# Designing a minibinder against TATA-box-binding protein

The target was TATA-box-binding protein from Pteriomorphia, a group of bivalves, and its sequence may cover just one domain. The site was a surface of beta strands and adjoining loops.

Target sequence: MQLTNVVIQGKVDLQVPLKRLATDLINVRYDPSKFSALIWQHRKAGGNCLVFANGYINCNGACRSFQNGIKRLRRYARLLQKLGYCQSLIGIKLVSASASHKLEGIVRLEKIPFDCCYEPELFPAIMFKREGIHFTLHFSGALIISGIKKPRDLDDIVYPVMLELTFSL

Starting binder, a helical protein of 75 residues: SLKEAEELFEQMKKDAMKIFRELAKLIKKIKDEEERKLRKEQLGKLFFEFAEFMARIESNLAIFKSYEENYKEDQ

Predicted structure:
């Protein structure tokens, strides 16, 4: 299973207005007439970081793990700290994640409680939801997962669903 | 506004699903079995690309929803 996007949020005590960041930093875009946040794509930290005037920062991008997503957020916060623009980072949390996977074995459609359209004669894929997490399954076993809100959702929801989909006798 | 974007996104998903269903109905009417199977496979691939796009939009909406909630707490 590959985490295709991991959105981590935190809050810094931002000491300067966003306009100052836009002047001092490279690889940034800031046009408050079009979007209220500063967009920062630091080459070494990677991913994409949104910096809001109230001190919230949101980092997103593909990650090997939730922990690597948290490390990326901390790296952006440390870059701001080294420049004197903040002193602390608090309230780190997962906002949303998406993943892709290829199921091995026979897909068992009879085990899936469908809450959306299911027409196997017309369409070789289904979309269903379990506890707020969206699953898109192609009958070849290709699986797209979105709406992961908590790291524990993997063990509590995602992996159990994947097991149900791939169970063979 | 964020509410407007969320409402538009939900409507877009409904409209897209309607389009997929109509395309599937057209494919079902193809009499040549090999052509019908090919088009069904291609539609399935397109649906997966759409699902990936929807996941990206949902992530961005979650970012903005988080920002709005945090702004209210600072007031």
């Amino acid at each position: 299973m590959q985490l295709t996007n991991v959105v981590i949020q935190g809050k810094v005590d931002l000491q300067v207005p966003l306009k100052r960041l836009a002047t001092d930093l490279i690889n940034v875009r800031y046009d408050p007439s079009k979007f209220s946040a500063l967009i920062w794509q630091h080459r070494k930290a990677g991913g994409n970081c949104l910096v809001f005037a109230n001190g919230y920062i949101n980092c997103n991008g593909a990650c090997r793990s939730f922990q690597n997503g948290i490390k990326r957020l901390r790296r952006y916060a440390r870059l701001l700290q080294k420049l004197g623009y903040c002193q602390s980072l608090i309230g780190i949390k997962l906002v949303s994640a998406s993943a892709s996977h290829k199921l091995e074995g026979i897909v068992r459609l009879e085990k899936i409680p469908f809450d959306c359209c299911y027409e196997p004669e017309l369409f070789p894929a289904i979309m269903f939801k379990r506890e707020g997490i969206h699953f898109t399954l192609h009958f070849s076993g290709a699986l797209i997962i979105s709406g992961i809100k908590k790291p524990r959702d993997l063990d509590d929801i995602v992996y159990p669903v994947m097991l149900e989909l791939t169970f063979s006798l | 506004s964020l509410k407007e974007a969320e409402e538009l996104f939900e409507q877009m998903k409904k409209d897209a699903m309607k389009i997929f269903r109509e395309l599937a109905k057209l494919i079902k009417k193809i009499k040549d079995e090999e052509e019908r199977k090919l088009r069904k496979e291609q539609l399935g691939k397109l649906f997966f690309e759409f699902a990936e796009f929807m996941a990206r939009i949902e992530s961005n909406l979650a970012i903005f929803k988080s920002y709005e909630e945090n702004y209210k707490e600072d007031q």

All structures and binding effects described here were computed rather than measured. Each step mutated the working design, the best binder up to that point. The starting binder could not be placed reliably on the target.

## Step 1: Positions 43, 51 and 63

The binder received valine in place of Leu43, leucine in place of Ala51 and aspartate in place of Ile63, all in its second helix and without known contacts. Predicted affinity declined, and the mutations were discarded. There was still no dependable bound structure to suggest why.

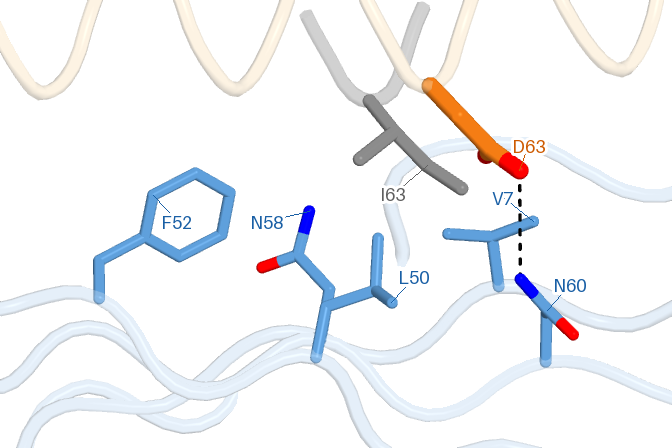
Aspartate in place of Ile63 near target Val7, Leu50, Phe52 and Asn58, with the old side chain gray, the new one orange and target residues blue. Each close-up shows one of several predicted models, with close polar atoms joined by dashes; the discussion ignores those that don't recur across predictions.

## Step 2: Position 67

The sole mutation was glutamine in place of Tyr67, another second-helix residue without known contacts. It made the binder far stickier in the prediction and became part of the working design. A well-defined complex appeared, with Gln67 hydrogen-bonding to target Gln9 and Asn58 and resting against target Phe52 and Tyr56. A slim amide, able to donate and accept hydrogen bonds, probably suited this partly polar spot better than a bulky ring.

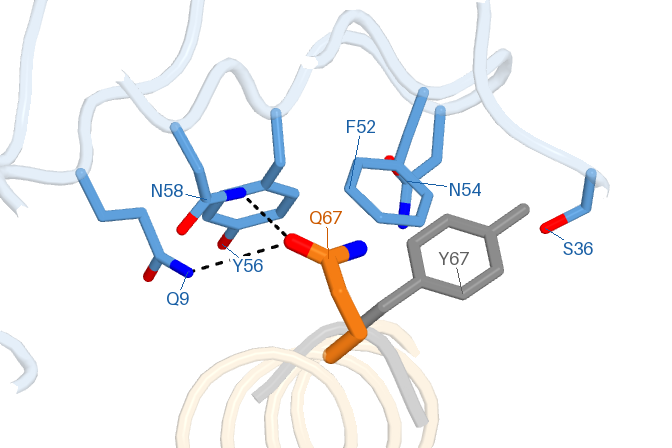
Glutamine in place of Tyr67, with target Gln9, Phe52, Tyr56 and Asn58.

## Step 3: Positions 44, 66 and 67

Aspartate went in place of Gly44, which grazed target Pro124, with phenylalanine in place of Ser66 and glutamate in place of Gln67, both hydrogen-bond partners of target Gln9. Afterward, predicted affinity was far lower, and the set was dropped. The complex became uncertain. Neither phenylalanine nor glutamate normally donates a side-chain hydrogen bond, which may have disrupted the polar network.

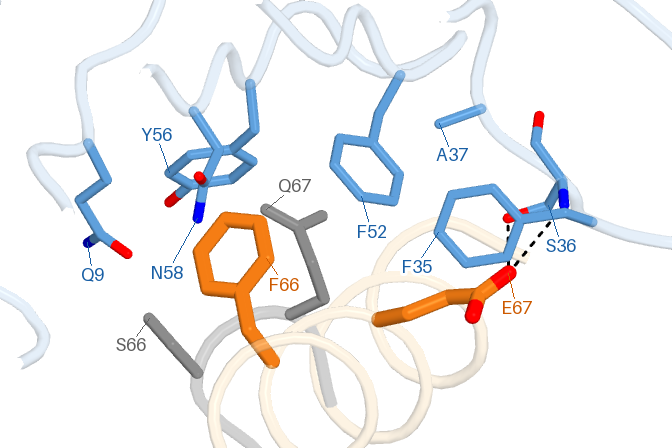
Glutamate in place of Gln67 and phenylalanine in place of Ser66, with target Gln9, Phe52, Tyr56 and Asn58.

## Step 4: Positions 25, 66 and 71

This step put arginine in place of Lys25, which brushed target Leu122, glutamate in place of Ser66, bonded to target Gln9, and alanine in place of Tyr71, which had no lasting contact. The variant was predicted to stick less well and was rejected. Glu66 reached target Lys93 and Val95, but its salt bridge to the lysine may not have repaid the lost bond to Gln9.

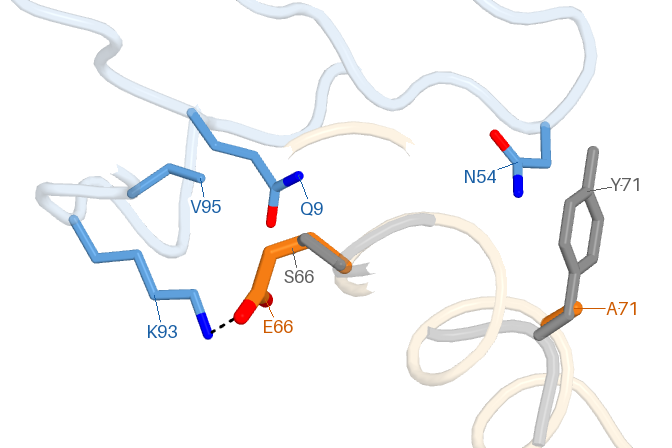
Glutamate in place of Ser66 and alanine in place of Tyr71, with target Gln9, Lys93 and Val95.

## Step 5: Positions 21, 40 and 64

Glutamine went in place of Arg21, a first-helix residue salt-bridged to target Glu119 and touching Leu122. Valine in place of Lys40 and tryptophan in place of Phe64 altered residues that grazed target Pro124 and lay against target Phe35, respectively. Predicted binding was essentially unchanged, so the working design stood. The old contacts disappeared, suggesting they were dispensable or offset by binder Lys28 meeting target Leu122.

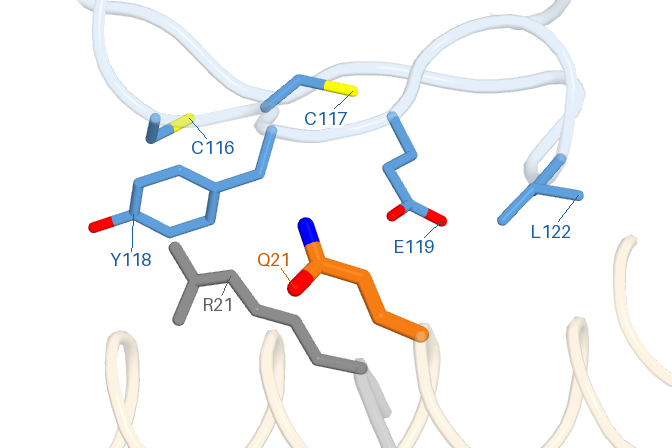
Glutamine in place of Arg21, with target Tyr118, Glu119 and Leu122.

## Step 6: Positions 48, 55 and 64

The mutations were tyrosine in place of Phe48, which covered target Thr136, His138, Ala142, Leu143 and Ile144; aspartate in place of Ala55, beside target Ser146; and tyrosine in place of Phe64, against target Phe35. Computed affinity fell, and none was kept. Tyr48 retained only Ala142 and Ile144. Asp55 hydrogen-bonded to target Ser98 and Ser146, perhaps displacing binder Glu58, which lost its bonds to target His134 and Ser146.

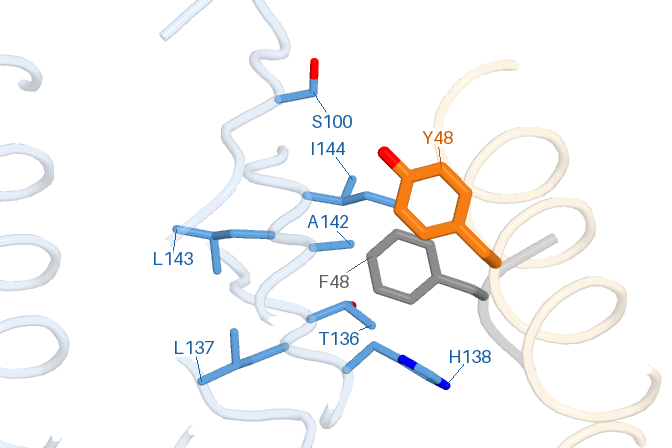
Tyrosine in place of Phe48, with target Thr136, His138, Ala142 and Ile144.

## Step 7: Positions 51, 54 and 74

Glutamine went in place of both Ala51 and Met54, which touched target Thr136 and Met127, respectively, and lysine in place of Asp74, salt-bridged to target Lys11. The modelled binder became far less sticky and was abandoned. No reliable complex remained. Polar groups in greasy contacts and repulsion between lysines were both plausible causes.

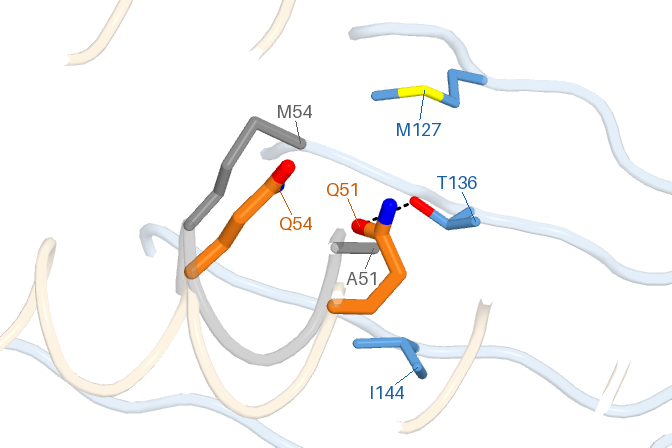
Glutamine in place of Ala51 and of Met54, with target Met127, Thr136 and Ile144.

## Step 8: Positions 40, 47 and 48

The binder took tyrosine in place of Lys40, near target Pro124, leucine in place of Phe47, and asparagine in place of Phe48. Phe47 had touched target Phe123, Ala125, Met127 and Thr136, while Phe48 covered the patch around target Ile144. Expected affinity was lower, and the set was rejected. Tyr40 reached target Glu121, but Leu47 kept only Ala125 and Asn48 only His138, probably leaving too little nonpolar surface buried.

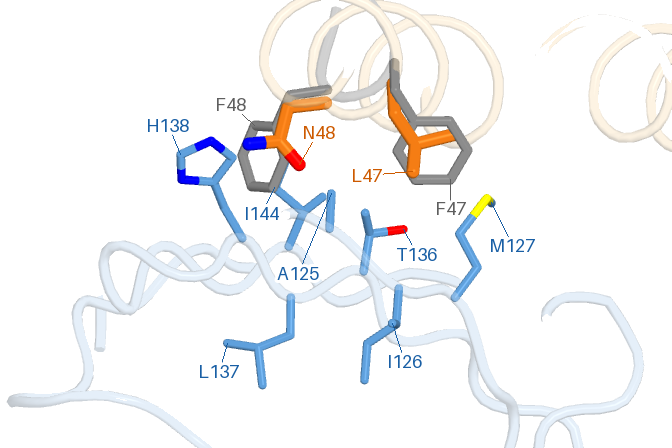
Asparagine in place of Phe48 and leucine in place of Phe47, with target Ala125, Met127, Thr136 and His138.

## Step 9: Positions 24, 52 and 56

This step tried tyrosine in place of Ala24, against target Leu122, phenylalanine in place of Glu52, against target Ile144, and aspartate in place of Arg56, which had no stable partner. The variant was predicted to stick better and became the working design. Tyr24 spread across the target's Leu122, Phe123 and Pro124 loop, and binder Phe52 met target Ser100 and Ile144, while Asp56 stayed unengaged. Either ring may have helped by covering hydrophobic surface.

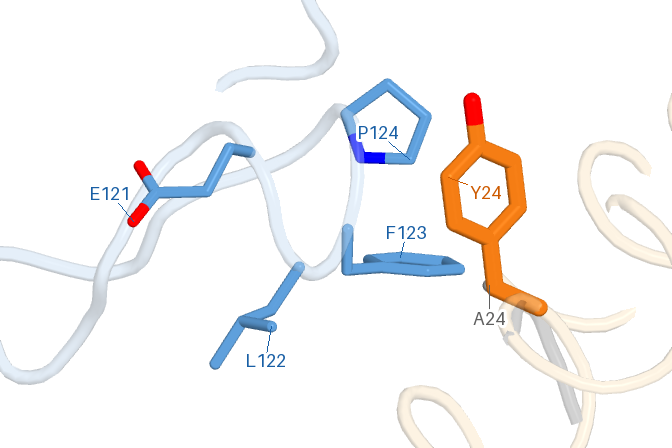
Tyrosine in place of Ala24, with target Leu122, Phe123 and Pro124 and the old binder laid onto the new pose.

## Step 10: Positions 28, 44 and 66

Arginine went in place of Lys28, which hydrogen-bonded to the backbone of target Glu121. Asparagine went in place of both Gly44, now without a partner, and Ser66, which contacted target Gln9 and Val95. The predicted effect was weaker binding, so nothing was kept. Arg28 and Asn66 preserved their bonds, and Asn66 added one to target Lys93. However, binder Arg21, Tyr24 and Leu43 lost contacts with the target loop, possibly because Asn44 intruded beside it.

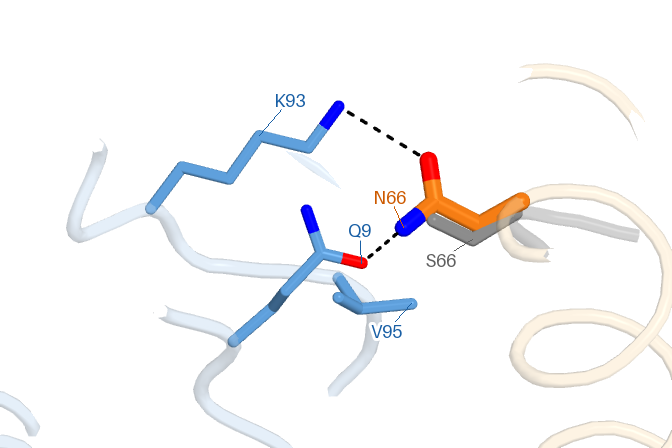
Asparagine in place of Ser66, with target Gln9, Lys93 and Val95.

## Step 11: Position 58

Histidine was tested in place of Glu58, which leaned on target His134 and hydrogen-bonded to Ser146. Computed affinity stayed about level, and glutamate was retained. His58 kept both partners, suggesting that a negative charge was unnecessary here, although binder Gln67 lost its bonds to target Gln9 and Asn58.

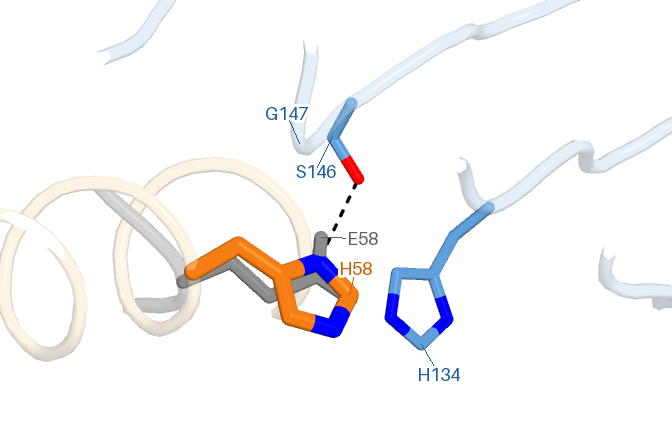
Histidine in place of Glu58, with target His134 and Ser146.

## Step 12: Position 70

Isoleucine went in place of Asn70, which hydrogen-bonded to target Gln9 and touched Tyr56. This made the binder far less sticky in the model, so asparagine stayed. Ile70 still touched Tyr56 but could not bond to Gln9. Binder Gln67 also lost Gln9, and Ile63 lost target Phe52 and Asn58, suggesting that Asn70 had steadied this whole region.

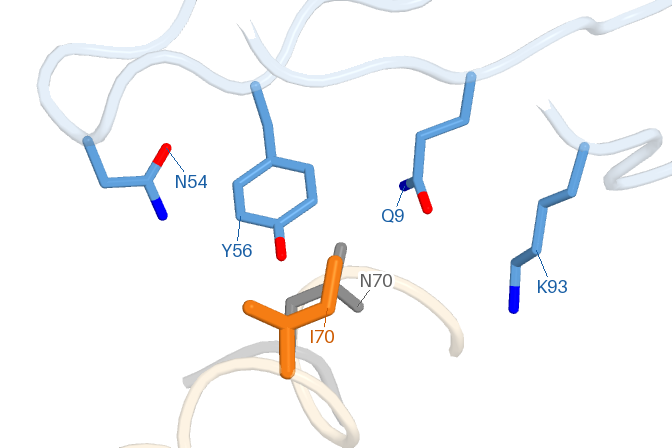
Isoleucine in place of Asn70, with target Gln9 and Tyr56.

## Step 13: Positions 24, 51 and 63

The mutations were phenylalanine in place of Tyr24, on the target's Phe123 loop; glycine in place of Ala51, against target Thr136; and asparagine in place of Ile63, against target Val7, Leu50, Phe52 and Asn58. Predicted affinity dropped sharply, and the set was discarded. The binder had no dependable placement. Glycine may have loosened the helix, or asparagine may have suited the greasy patch poorly.

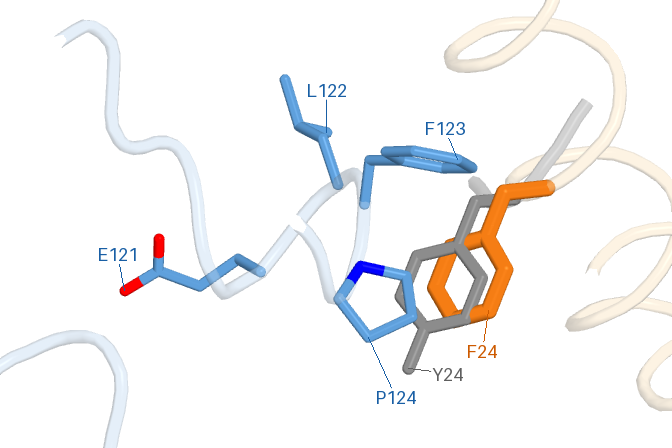
Phenylalanine in place of Tyr24, with target Leu122, Phe123 and Pro124.

## Step 14: Positions 44, 58 and 70

This step combined asparagine in place of the unpartnered Gly44, histidine in place of Glu58, bonded to target Ser146, and isoleucine in place of Asn70, bonded to target Gln9. The variant was expected to stick far worse and was dropped. His58 held Ser146, but binder positions 67 and 70 again lost Gln9. Given step 12, Ile70 could account for much of the decline.

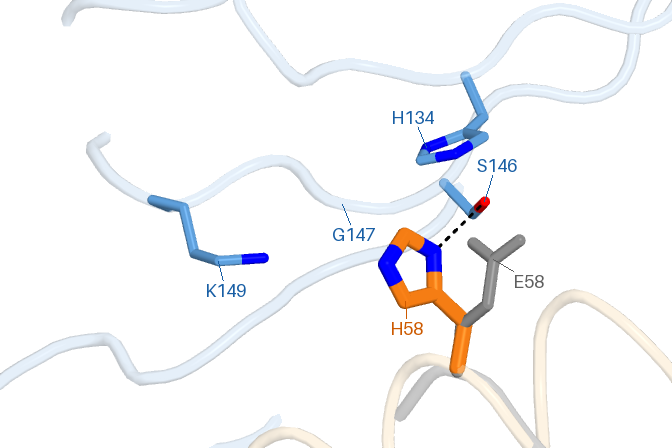
Histidine in place of Glu58, with target His134, Ser146 and Lys149.

## Step 15: Position 44

Asparagine in place of Gly44, which had no persistent contact, was now tested alone. Modelled binding weakened, so glycine stayed. Asn44 only grazed target Pro124 and His138 while nearby contacts shifted, with binder Leu43 leaving target Phe123. The added side chain may have hindered the helix's close approach.

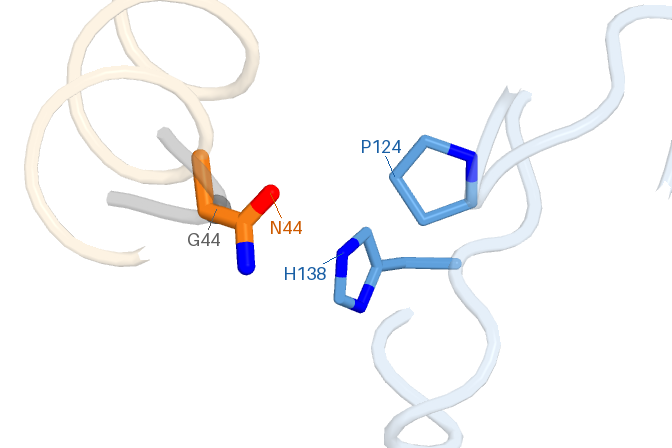
Asparagine in place of Gly44, with target Pro124 and His138.

## Step 16: Positions 17, 24 and 74

The binder received alanine in place of Met17, against target Phe123 and Met127; asparagine in place of Tyr24, on the target loop; and tyrosine in place of Asp74, paired with target Lys11. Computed affinity fell steeply, and all were rejected. The complex could no longer be defined, plausibly because hydrophobic cover and a salt bridge were removed together.

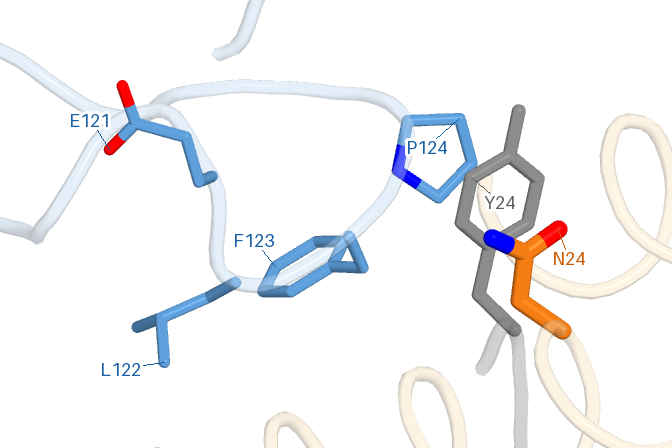
Asparagine in place of Tyr24, with target Leu122, Phe123 and Pro124.

## Step 17: Positions 10, 13 and 58

Leucine went in place of both Glu10 and Lys13, which skimmed target His134, and glutamine in place of Glu58, which contacted target His134 and Ser146. The binder was predicted to be less sticky, and the working design stood. Gln58 hydrogen-bonded to both partners. Leu13 settled on target Met127 as binder Met54 left it, but the contacts gave no clear cause.

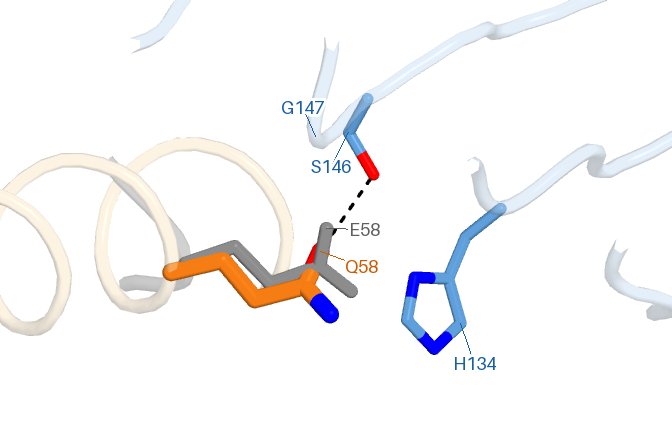
Glutamine in place of Glu58, with target His134 and Ser146.

## Step 18: Positions 21, 48 and 74

The mutations were leucine in place of Arg21, against target Leu122; valine in place of Phe48, against target His138, Ala142 and Ile144; and glutamate in place of Asp74, paired with target Lys11. Predicted affinity rose, and all were kept. Leu21 touched Leu122 and Phe123, Val48 held His138 and Ala142, and Glu74 preserved the salt bridge. Binder Ala51 now reached Ile144. Closer nonpolar packing may explain the gain, though no mutation was isolated.

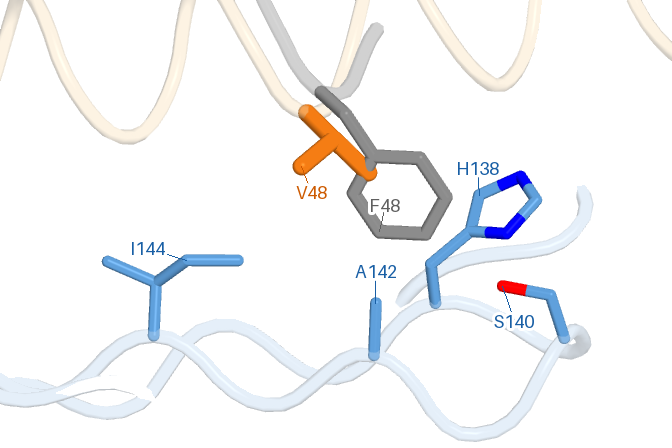
Valine in place of Phe48, with target His138, Ala142 and Ile144.

## What the target wants from a binder

The best design carried the mutations of steps 2, 9 and 18. It had a confidently modelled interface and was predicted to bind far better than the starting binder.

Final sequence: SLKEAEELFEQMKKDAMKIFLELYKLIKKIKDEEERKLRKEQLGKLFVEFAFFMADIESNLAIFKSQEENYKEEQ

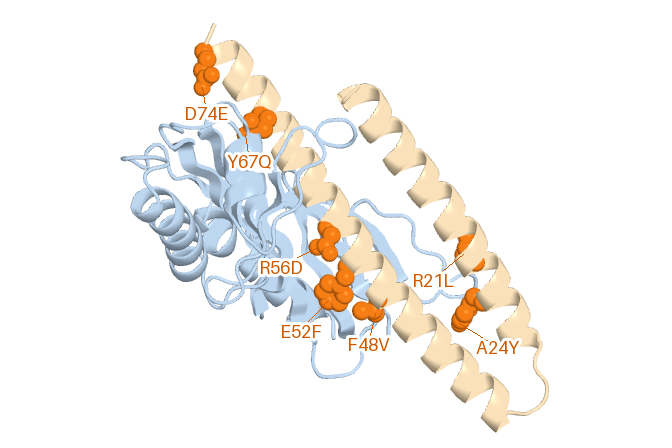
The final complex, with the target pale blue, the binder pale orange and side chains that differ from the start as orange spheres.

The predictions favored polar binder residues around target Gln9. The firmest evidence, from single mutations, supported the amides Gln67 and Asn70, with Ser66 bonding alongside them. Nearby, binder Ile63 covered target Val7, Leu50 and Phe52, binder Phe64 met target Phe35, and an acid at position 74 paired with target Lys11.

Elsewhere they favored mainly hydrophobic cover, on evidence from grouped mutations. Binder Met17, Phe20, Leu21, Tyr24 and Phe47 gathered around target Phe123, while binder Val48, Ala51 and Phe52 covered the strands around target Ala142 and Ile144. At binder position 58, glutamate or histidine could bond to target Ser146.

The clearest things to avoid were tyrosine at binder position 67, isoleucine at 70 and asparagine in place of Gly44. More tentatively, the predictions disfavored polar residues at 48, 51 and 63, and replacing Ser66 or removing the acid at 74.